Mutations in a minibinder against a Mesorhizobium helix-turn-helix regulator

The target is a helix-turn-helix transcriptional regulator from Mesorhizobium.

Target sequence: MQDYAGFPEDDSDAPLSGVKGGLSPRASARVKEFLDANFTRKLPVARIAAVAGLSPRHFILAFAKTFGQPPHRYIIERRLSFAEALLSKGDLSIAEVAHLSGFSDQSHLTTTMSKYRNRTPKQVRPQW

Starting minibinder sequence: MTEKERENAEKAAKIPVLNEIIEEYLKKYVKYDELWEEEFSENGPSEESERADRKELEAVGLMLTSNNIANRLAEEMKQ

Structure prediction before any mutation:
Amino acid sequence: MQDYAGFPEDDSDAPLSGVKGGLSPRASARVKEFLDANFTRKLPVARIAAVAGLSPRHFILAFAKTFGQPPHRYIIERRLSFAEALLSKGDLSIAEVAHLSGFSDQSHLTTTMSKYRNRTPKQVRPQW
Amino acid sequence: MTEKERENAEKAAKIPVLNEIIEEYLKKYVKYDELWEEEFSENGPSEESERADRKELEAVGLMLTSNNIANRLAEEMKQ
């Protein structure tokens, strides 16, 4: 007797062994739309997966294949891109930019930007 | 039992083991993502958040490798 109920079924079974590609164009667009609207919040991977209509297992595999990095790294890049846009306008203090971008304070923003963008908020701001 | 049938049975036996590995590292991925989020939200990049980030990457890497092997074995069994 086999140790299993039989060979894993292909298309009709749970997709535990069947994740073969990245996110579909529709799932990718839905995830991007959701992240664009919510990147300043804490987003557990399970919540993002639900937006894609996928189990956490399927989502993590498909997201990594599509984007080459975990969702939290994608979220950091979105936060930093937003912070840089706000800094370039010059209307807000670095502390205000940090809070609007999802960072706890100016130091958090500065350290994160330095790590991922090799520059500081002061360096991004116009030198008027 | 033919040689092909024996080979397919061996491949089929490996797939549940690979799926167990994927599920184990999924749990680890979720754990380290939560730890990363807690530490990163409070302190930004720190030794603790960096370690959690590396553990997340390691977990997803093992999940991807195991998934790819399982998919290859399943495809070979169709031949």

All structures and outcomes here are computed predictions rather than measurements, so real binding may differ.

1. I22H is predicted to diminish binding severely compared with the starting design, our initial baseline. Ile22, on the binder's first helix, rests against the target's Arg57, and with histidine there the binder cannot be placed reliably. An aliphatic side chain probably suits arginine's hydrocarbon stem better than a polar ring does. The starting design stays.

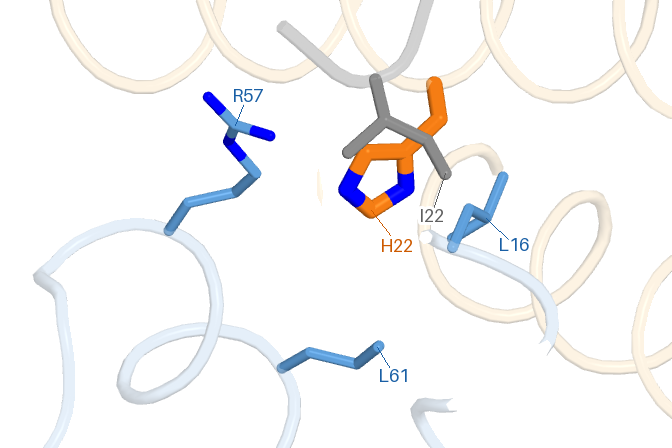
I22H beside target Leu16, Arg57 and Leu61, with the old side chain in gray, the new one in orange and target residues in blue. Each close-up shows one of several predicted models, with close polar atoms joined by dashes; some don't hold up in repeat predictions, and the text doesn't count them.

2. A74E is predicted to boost binding. Ala74, on the binder's second helix, makes no lasting contact, whereas glutamate reaches target Ser17, lies against it and forms a hydrogen bond. The longer polar side chain seems to give this end of the helix a hold on the target's N-terminal loop. Binder Leu64 also gains contact with target Ala64. This candidate becomes the baseline.

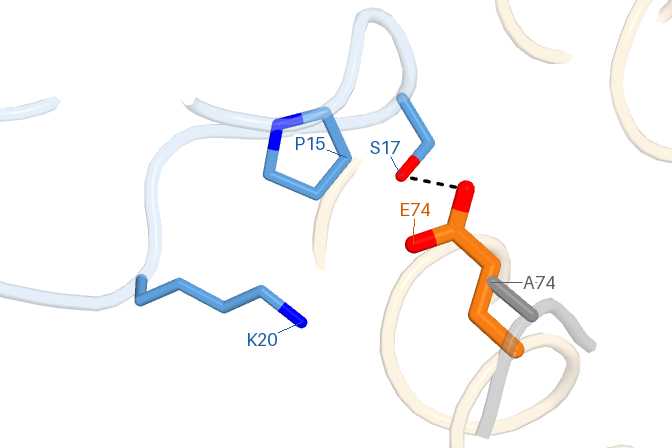
A74E with target Pro15, Ser17 and Lys20.

3. The mutation E56I is predicted to be highly advantageous. On the second helix, binder Glu56 touches target His72 and hydrogen-bonds to it. Isoleucine gives up that bond but fits against the rings of target Pro70 and His72. This patch apparently prefers nonpolar cover to a carboxylate, which is costly to remove from water. E56I is carried forward.

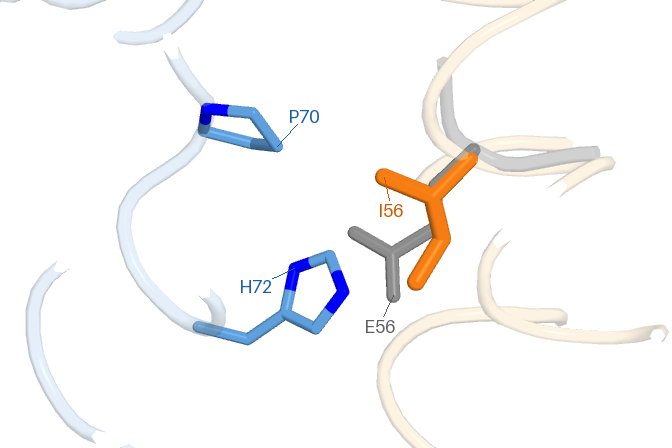
E56I with target Pro70 and His72.

4. W36F is predicted to be tolerated, with little change in binding. Binder Trp36, on the first helix, lies against target His72 and Ile76, and phenylalanine keeps the same partners. The smaller aromatic ring therefore seems sufficient, but it offers no advantage and the baseline keeps tryptophan.

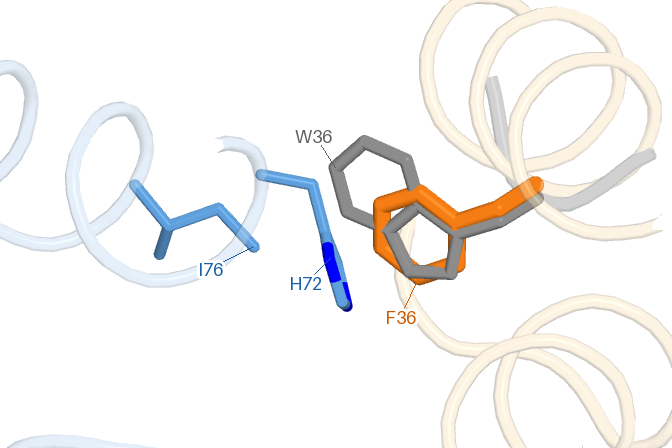
W36F with target His72 and Ile76.

5. Together, E23D, E50D and N68T are predicted to leave binding about the same. The shortened acids preserve their salt bridges, binder Asp23 with target Arg57 and binder Asp50 with target Lys115, which suggests that charge matters more than reach here. Binder Asn68 only grazes target Lys65 in this baseline, so threonine's lack of contact probably costs little. None of these mutations is kept.

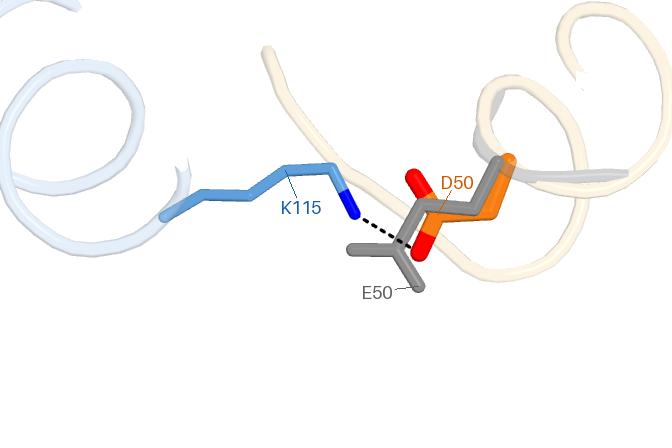
E50D with target Lys115.

6. The candidate with N67L and N71E is predicted to be very damaging. The binder's Asn67 and Asn71, a turn apart on the second helix, hydrogen-bond to the backbone of target Val19. Leu67 offers only nonpolar contact with target Leu16, Val19 and Leu61, while Glu71 merely skims the loop. The baseline's salt bridge from binder Glu74 to target Lys20 also goes. Losing the backbone bonds is the likely cause, though the blame cannot be divided between the mutations. The asparagines stay.

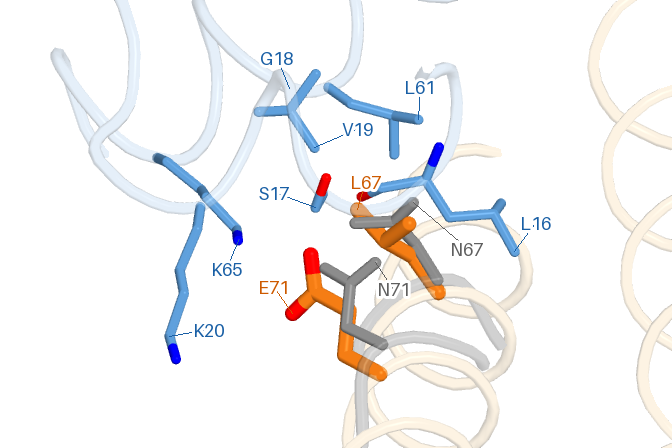
N67L and N71E with the target's Leu16 to Lys20 stretch, Leu61 and Lys65.

7. Pairing V30I with E37N is predicted to boost binding. On the first helix, binder residue 30 stays at the margin, with valine brushing target Val45 and isoleucine also brushing Pro56. Binder Glu37 leans on target Lys42, whereas Asn37 hydrogen-bonds to the backbone of target Leu43. That bond is the more plausible source of the gain, although this candidate does not isolate it. Both mutations enter the baseline.

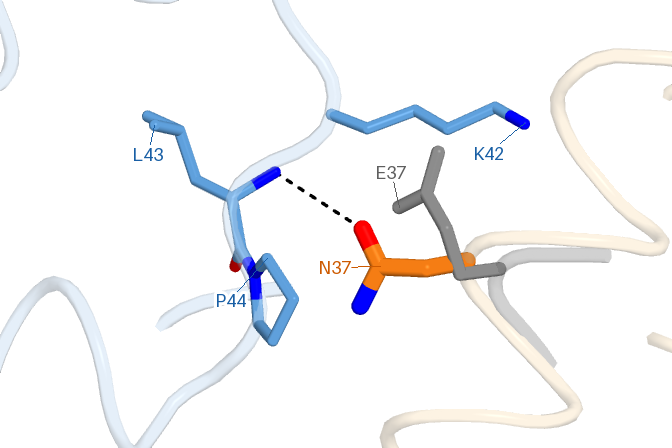
E37N with target Lys42, Leu43 and Pro44.

8. D33V is predicted to diminish binding sharply. Binder Asp33, on the first helix, sits against target Val45 and hydrogen-bonds to its backbone. Valine makes no stable contact, and the neighboring bond from binder Asn37 to target Leu43 disappears too. The aspartate appears to anchor this target loop in a way that a hydrocarbon side chain cannot. The baseline is unchanged.

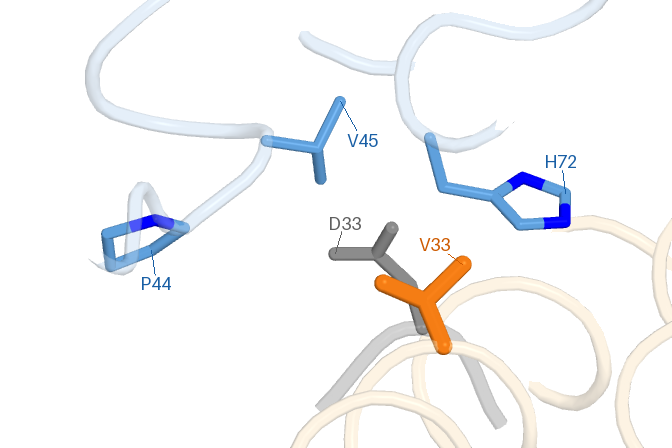
D33V with target Pro44, Val45 and His72.

9. The combination of L26F, N68E and E74Q is predicted to be damaging. Binder Phe26 keeps leucine's contacts with target Pro56 and Arg57 and adds Ile60, but binder Asn19 and Ile22 lose hold of Arg57, perhaps because of the ring's bulk. On the second helix, Glu68 drops the hydrogen bond that Asn68 now makes to target Lys65, and Gln74 cannot keep the salt bridge to target Lys20. Any of these losses could contribute, and the candidate is set aside.

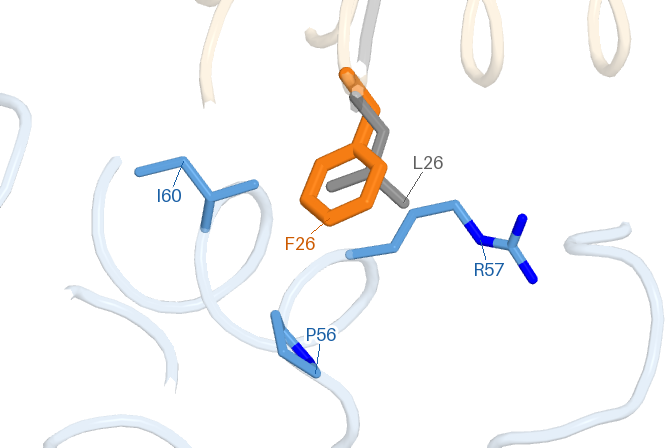
L26F with target Pro56, Arg57 and Ile60.

10. D33L plus N67D is predicted to diminish binding greatly. Binder Leu33 touches target Val45 and His72 but cannot bond to the Val45 backbone, and binder Asn37 again lets go of target Leu43. Binder Asp67 retains asparagine's contacts with target Val19 and Leu61, including the backbone bond, and adds a salt bridge to target Lys65. The resemblance to D33V points to position 33 as the likelier problem, without clearing N67D. Neither is kept.

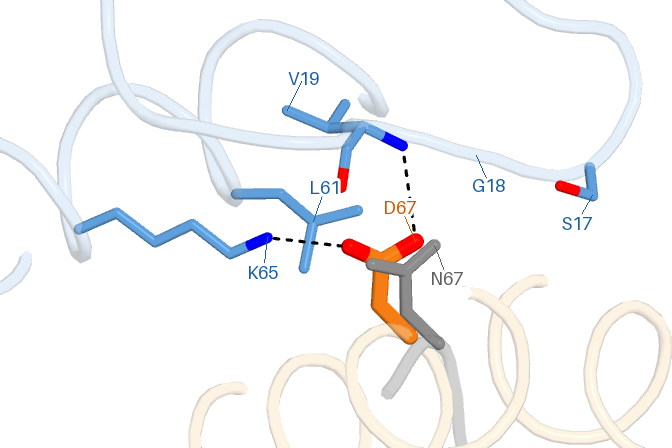
N67D with target Ser17, Gly18, Val19, Leu61 and Lys65.

11. With V60I, predicted binding is essentially unchanged. The binder's Val60, on the second helix, contacts the target's Ile60, and the larger isoleucine also reaches target Leu61 and Ala64. Binder Tyr29 meanwhile loses touch with target Pro70. Broader contact at one residue evidently need not improve the whole interface, and the baseline keeps valine.

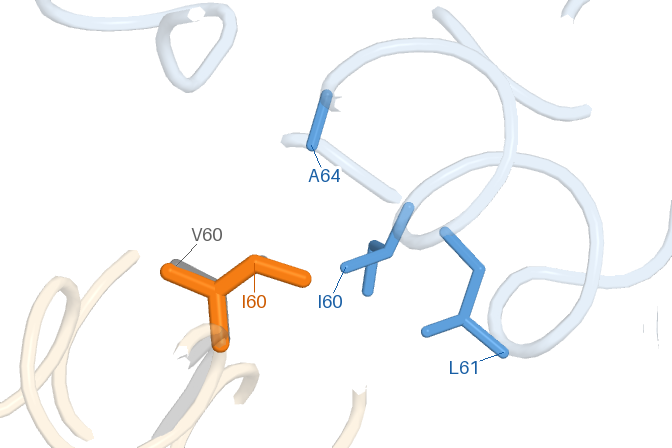
Binder mutation V60I with target Ile60, Leu61 and Ala64.

12. A candidate carrying P16V, P45E and V60L is predicted to be advantageous. In the loop between the binder's helices, Glu45 keeps proline's contacts with target Thr111 and Thr112 and adds a salt bridge to Lys115. Binder Leu60 lies against target Ala64 and Pro70 instead of Ile60, while binder Tyr29 and Ile56 lose contact with Pro70. Binder residue 16 has no steady partner either way, though removing proline could help the first helix. The new charge pair and the repacking are also plausible contributors, and all three mutations join the baseline.

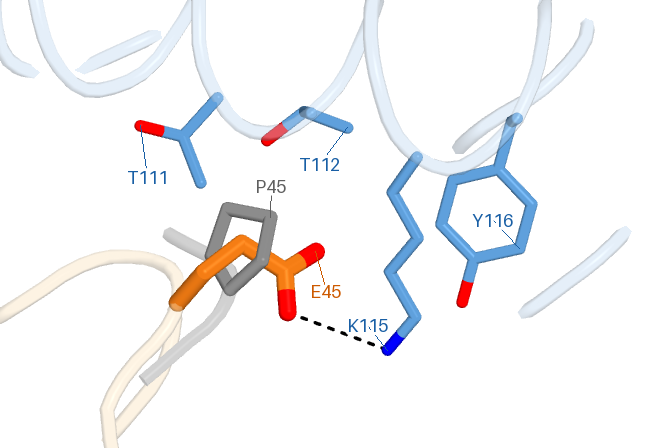
P45E with target Thr111, Thr112, Lys115 and Tyr116.

13. A70W is predicted to be severely damaging. Binder Ala70, on the second helix, just brushes target Ser17. Tryptophan finds no stable partner and the binder shifts: its Leu26 moves off target Pro56 toward Ile60 and Leu61, and its Asn19 and Ile22 disengage from target Arg57. There is probably too little room for a large ring in the original arrangement. Alanine stays.

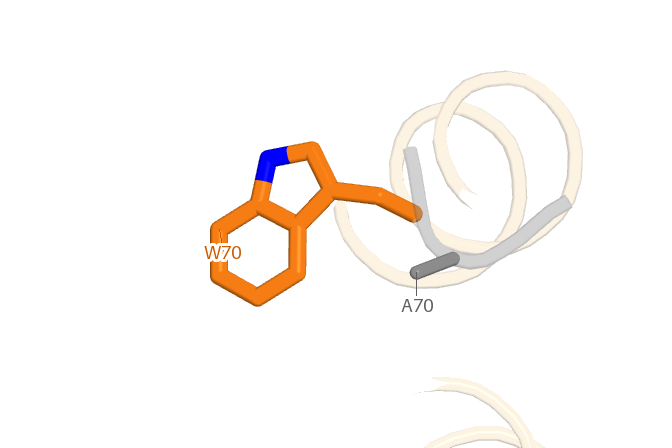
A70W, with the old binder overlaid on the new pose and no target residue near enough to draw.

14. S46T is predicted to make no real difference to binding. Neither serine nor threonine at this binder loop position holds a contact with the target, so the extra methyl group presumably has little to act on. Binder Lys78 ends up near the like-charged target Lys20, without an evident penalty. The baseline keeps serine.

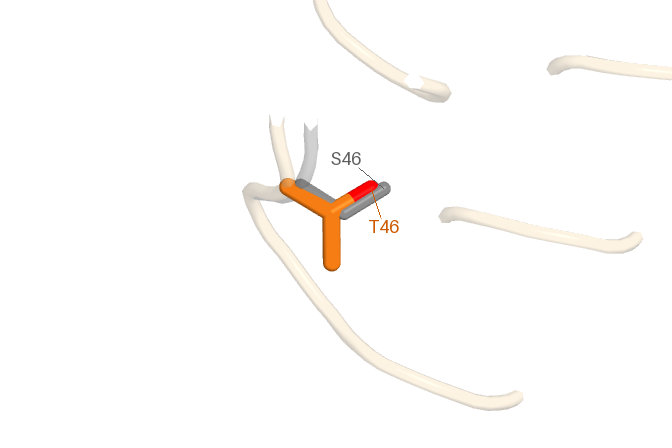
S46T, with no target residue near enough to draw.

15. V16H and E38Y together are predicted to be tolerated, leaving binding much as it is. Binder residue 16 still has no steady partner. Further along the first helix, Tyr38 gives up Glu38's packing and salt bridge with target Lys42, but the binder's Glu42 takes over the charge pairing. Binder Phe40 also gains contact with target Phe103 and Thr112. These adjustments may offset the loss. Neither mutation is carried forward.

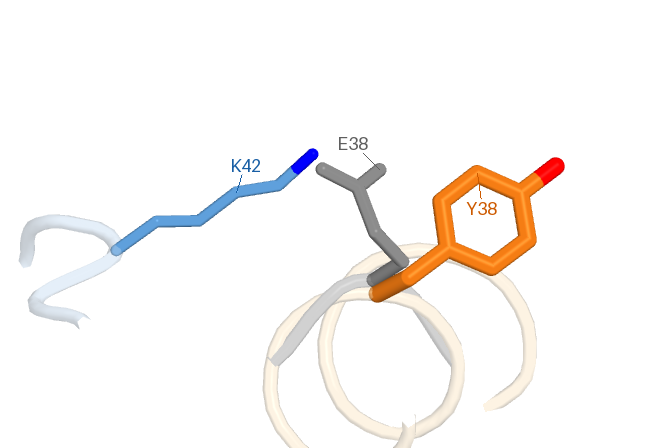
E38Y with target Lys42.

16. The reversion I30V is predicted to be neutral. Binder Ile30 makes only glancing contact with target Val45 and Pro56, and valine still grazes Val45. This supports the idea that E37N supplies the gain in candidate 7, although the surrounding sequence now differs. Ile30 remains in the baseline.

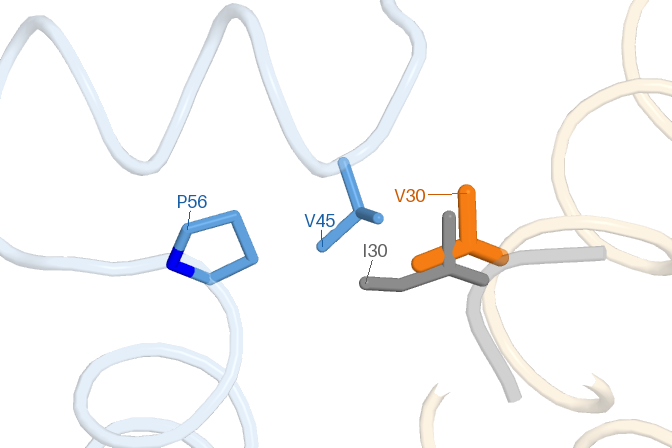
I30V with target Val45 and Pro56.

17. L26P is predicted to diminish binding. Binder Leu26 covers target Pro56 and Arg57, whereas proline reaches only Arg57. Binder Ile30 settles against Pro56, but the hydrogen bonds from binder Asn19 to target Arg57 and from binder Asn68 to target Lys65 are lost. Proline lacks a backbone NH, so it may distort the first helix as well as covering less surface. Leucine is retained.

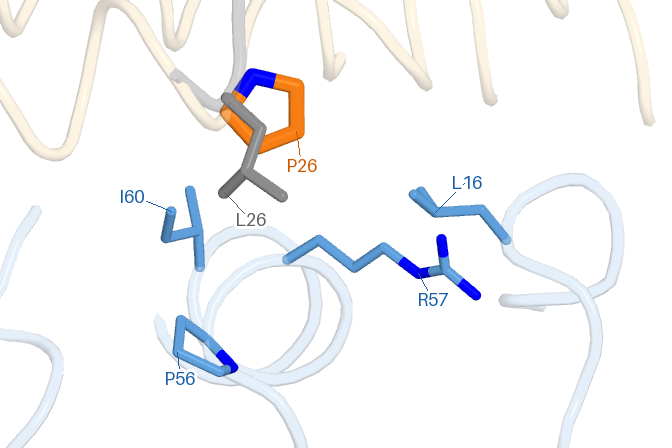
L26P with target Leu16, Pro56, Arg57 and Ile60.

18. Combining I15Q, N19Y and D53K is predicted to be highly damaging. No reliable bound arrangement emerges, so only the old contacts offer clues. Binder Ile15 has no steady partner, Asn19 hydrogen-bonds to target Arg57, and Asp53, on the second helix, hydrogen-bonds to target His72 and forms a salt bridge with Arg73. Lysine may repel Arg73 and tyrosine may crowd the Arg57 site, but their effects cannot be separated. The baseline stands.

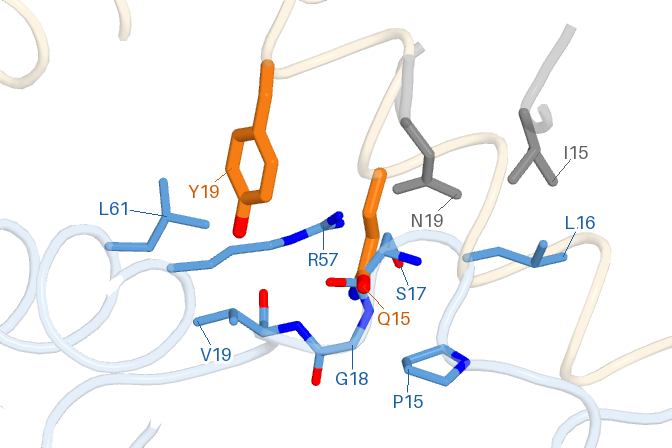
N19Y and I15Q overlaid on the earlier design's pose, with the target's Pro15 to Val19 stretch, Arg57 and Leu61.

The best design overall is candidate 12, which carries P16V, V30I, E37N, P45E, E56I, V60L and A74E. It is predicted to bind far better than the starting design, and its interface is modelled with confidence.

Final sequence: MTEKERENAEKAAKIVVLNEIIEEYLKKYIKYDELWNEEFSENGESEESERADRKILEALGLMLTSNNIANRLEEEMKQ

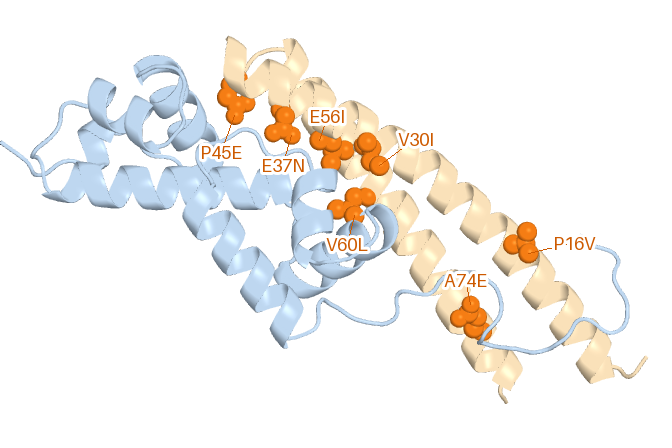
The whole final complex, with the target in pale blue, the binder in pale orange and side chains that differ from the start as orange spheres.

For this target, the predictions favor short polar side chains that hydrogen-bond to loop backbone. Binder Asp33 and Asn37 do this at target Val45 and Leu43, and binder Asn67 and Asn71 do it at target Val19. Every candidate that puts a hydrophobic residue at 33 or 67 is predicted to bind much worse, though only D33V is tested alone.

Between those anchors, the predictions favor nonpolar contact. The clearest single gain is isoleucine at binder position 56, against target His72. Binder Leu57, Leu60, Met63 and Leu64 cover the target surface around Ile60, Leu61, Ala64 and Pro70, and either tryptophan or phenylalanine serves at binder position 36. Target Arg57 appears best matched by the binder's aliphatic Ile22 and Leu26, together with Asn19 and an acid at 23.

Acidic side chains also suit the target's other basic residues, with binder Glu74 facing Lys20 and nearby Ser17, Asp53 facing Arg73, and Glu45 facing Lys115. Of these, only Glu74 has its benefit isolated. Binder positions 16, 30, 38 and 46 accept the substitutions tried. The predictions argue against histidine at 22, proline at 26, a bulky ring at 70 and any trade of backbone hydrogen bonds for hydrophobic contact, and more tentatively against a positive charge at 53 or large aromatics at 19 and 26.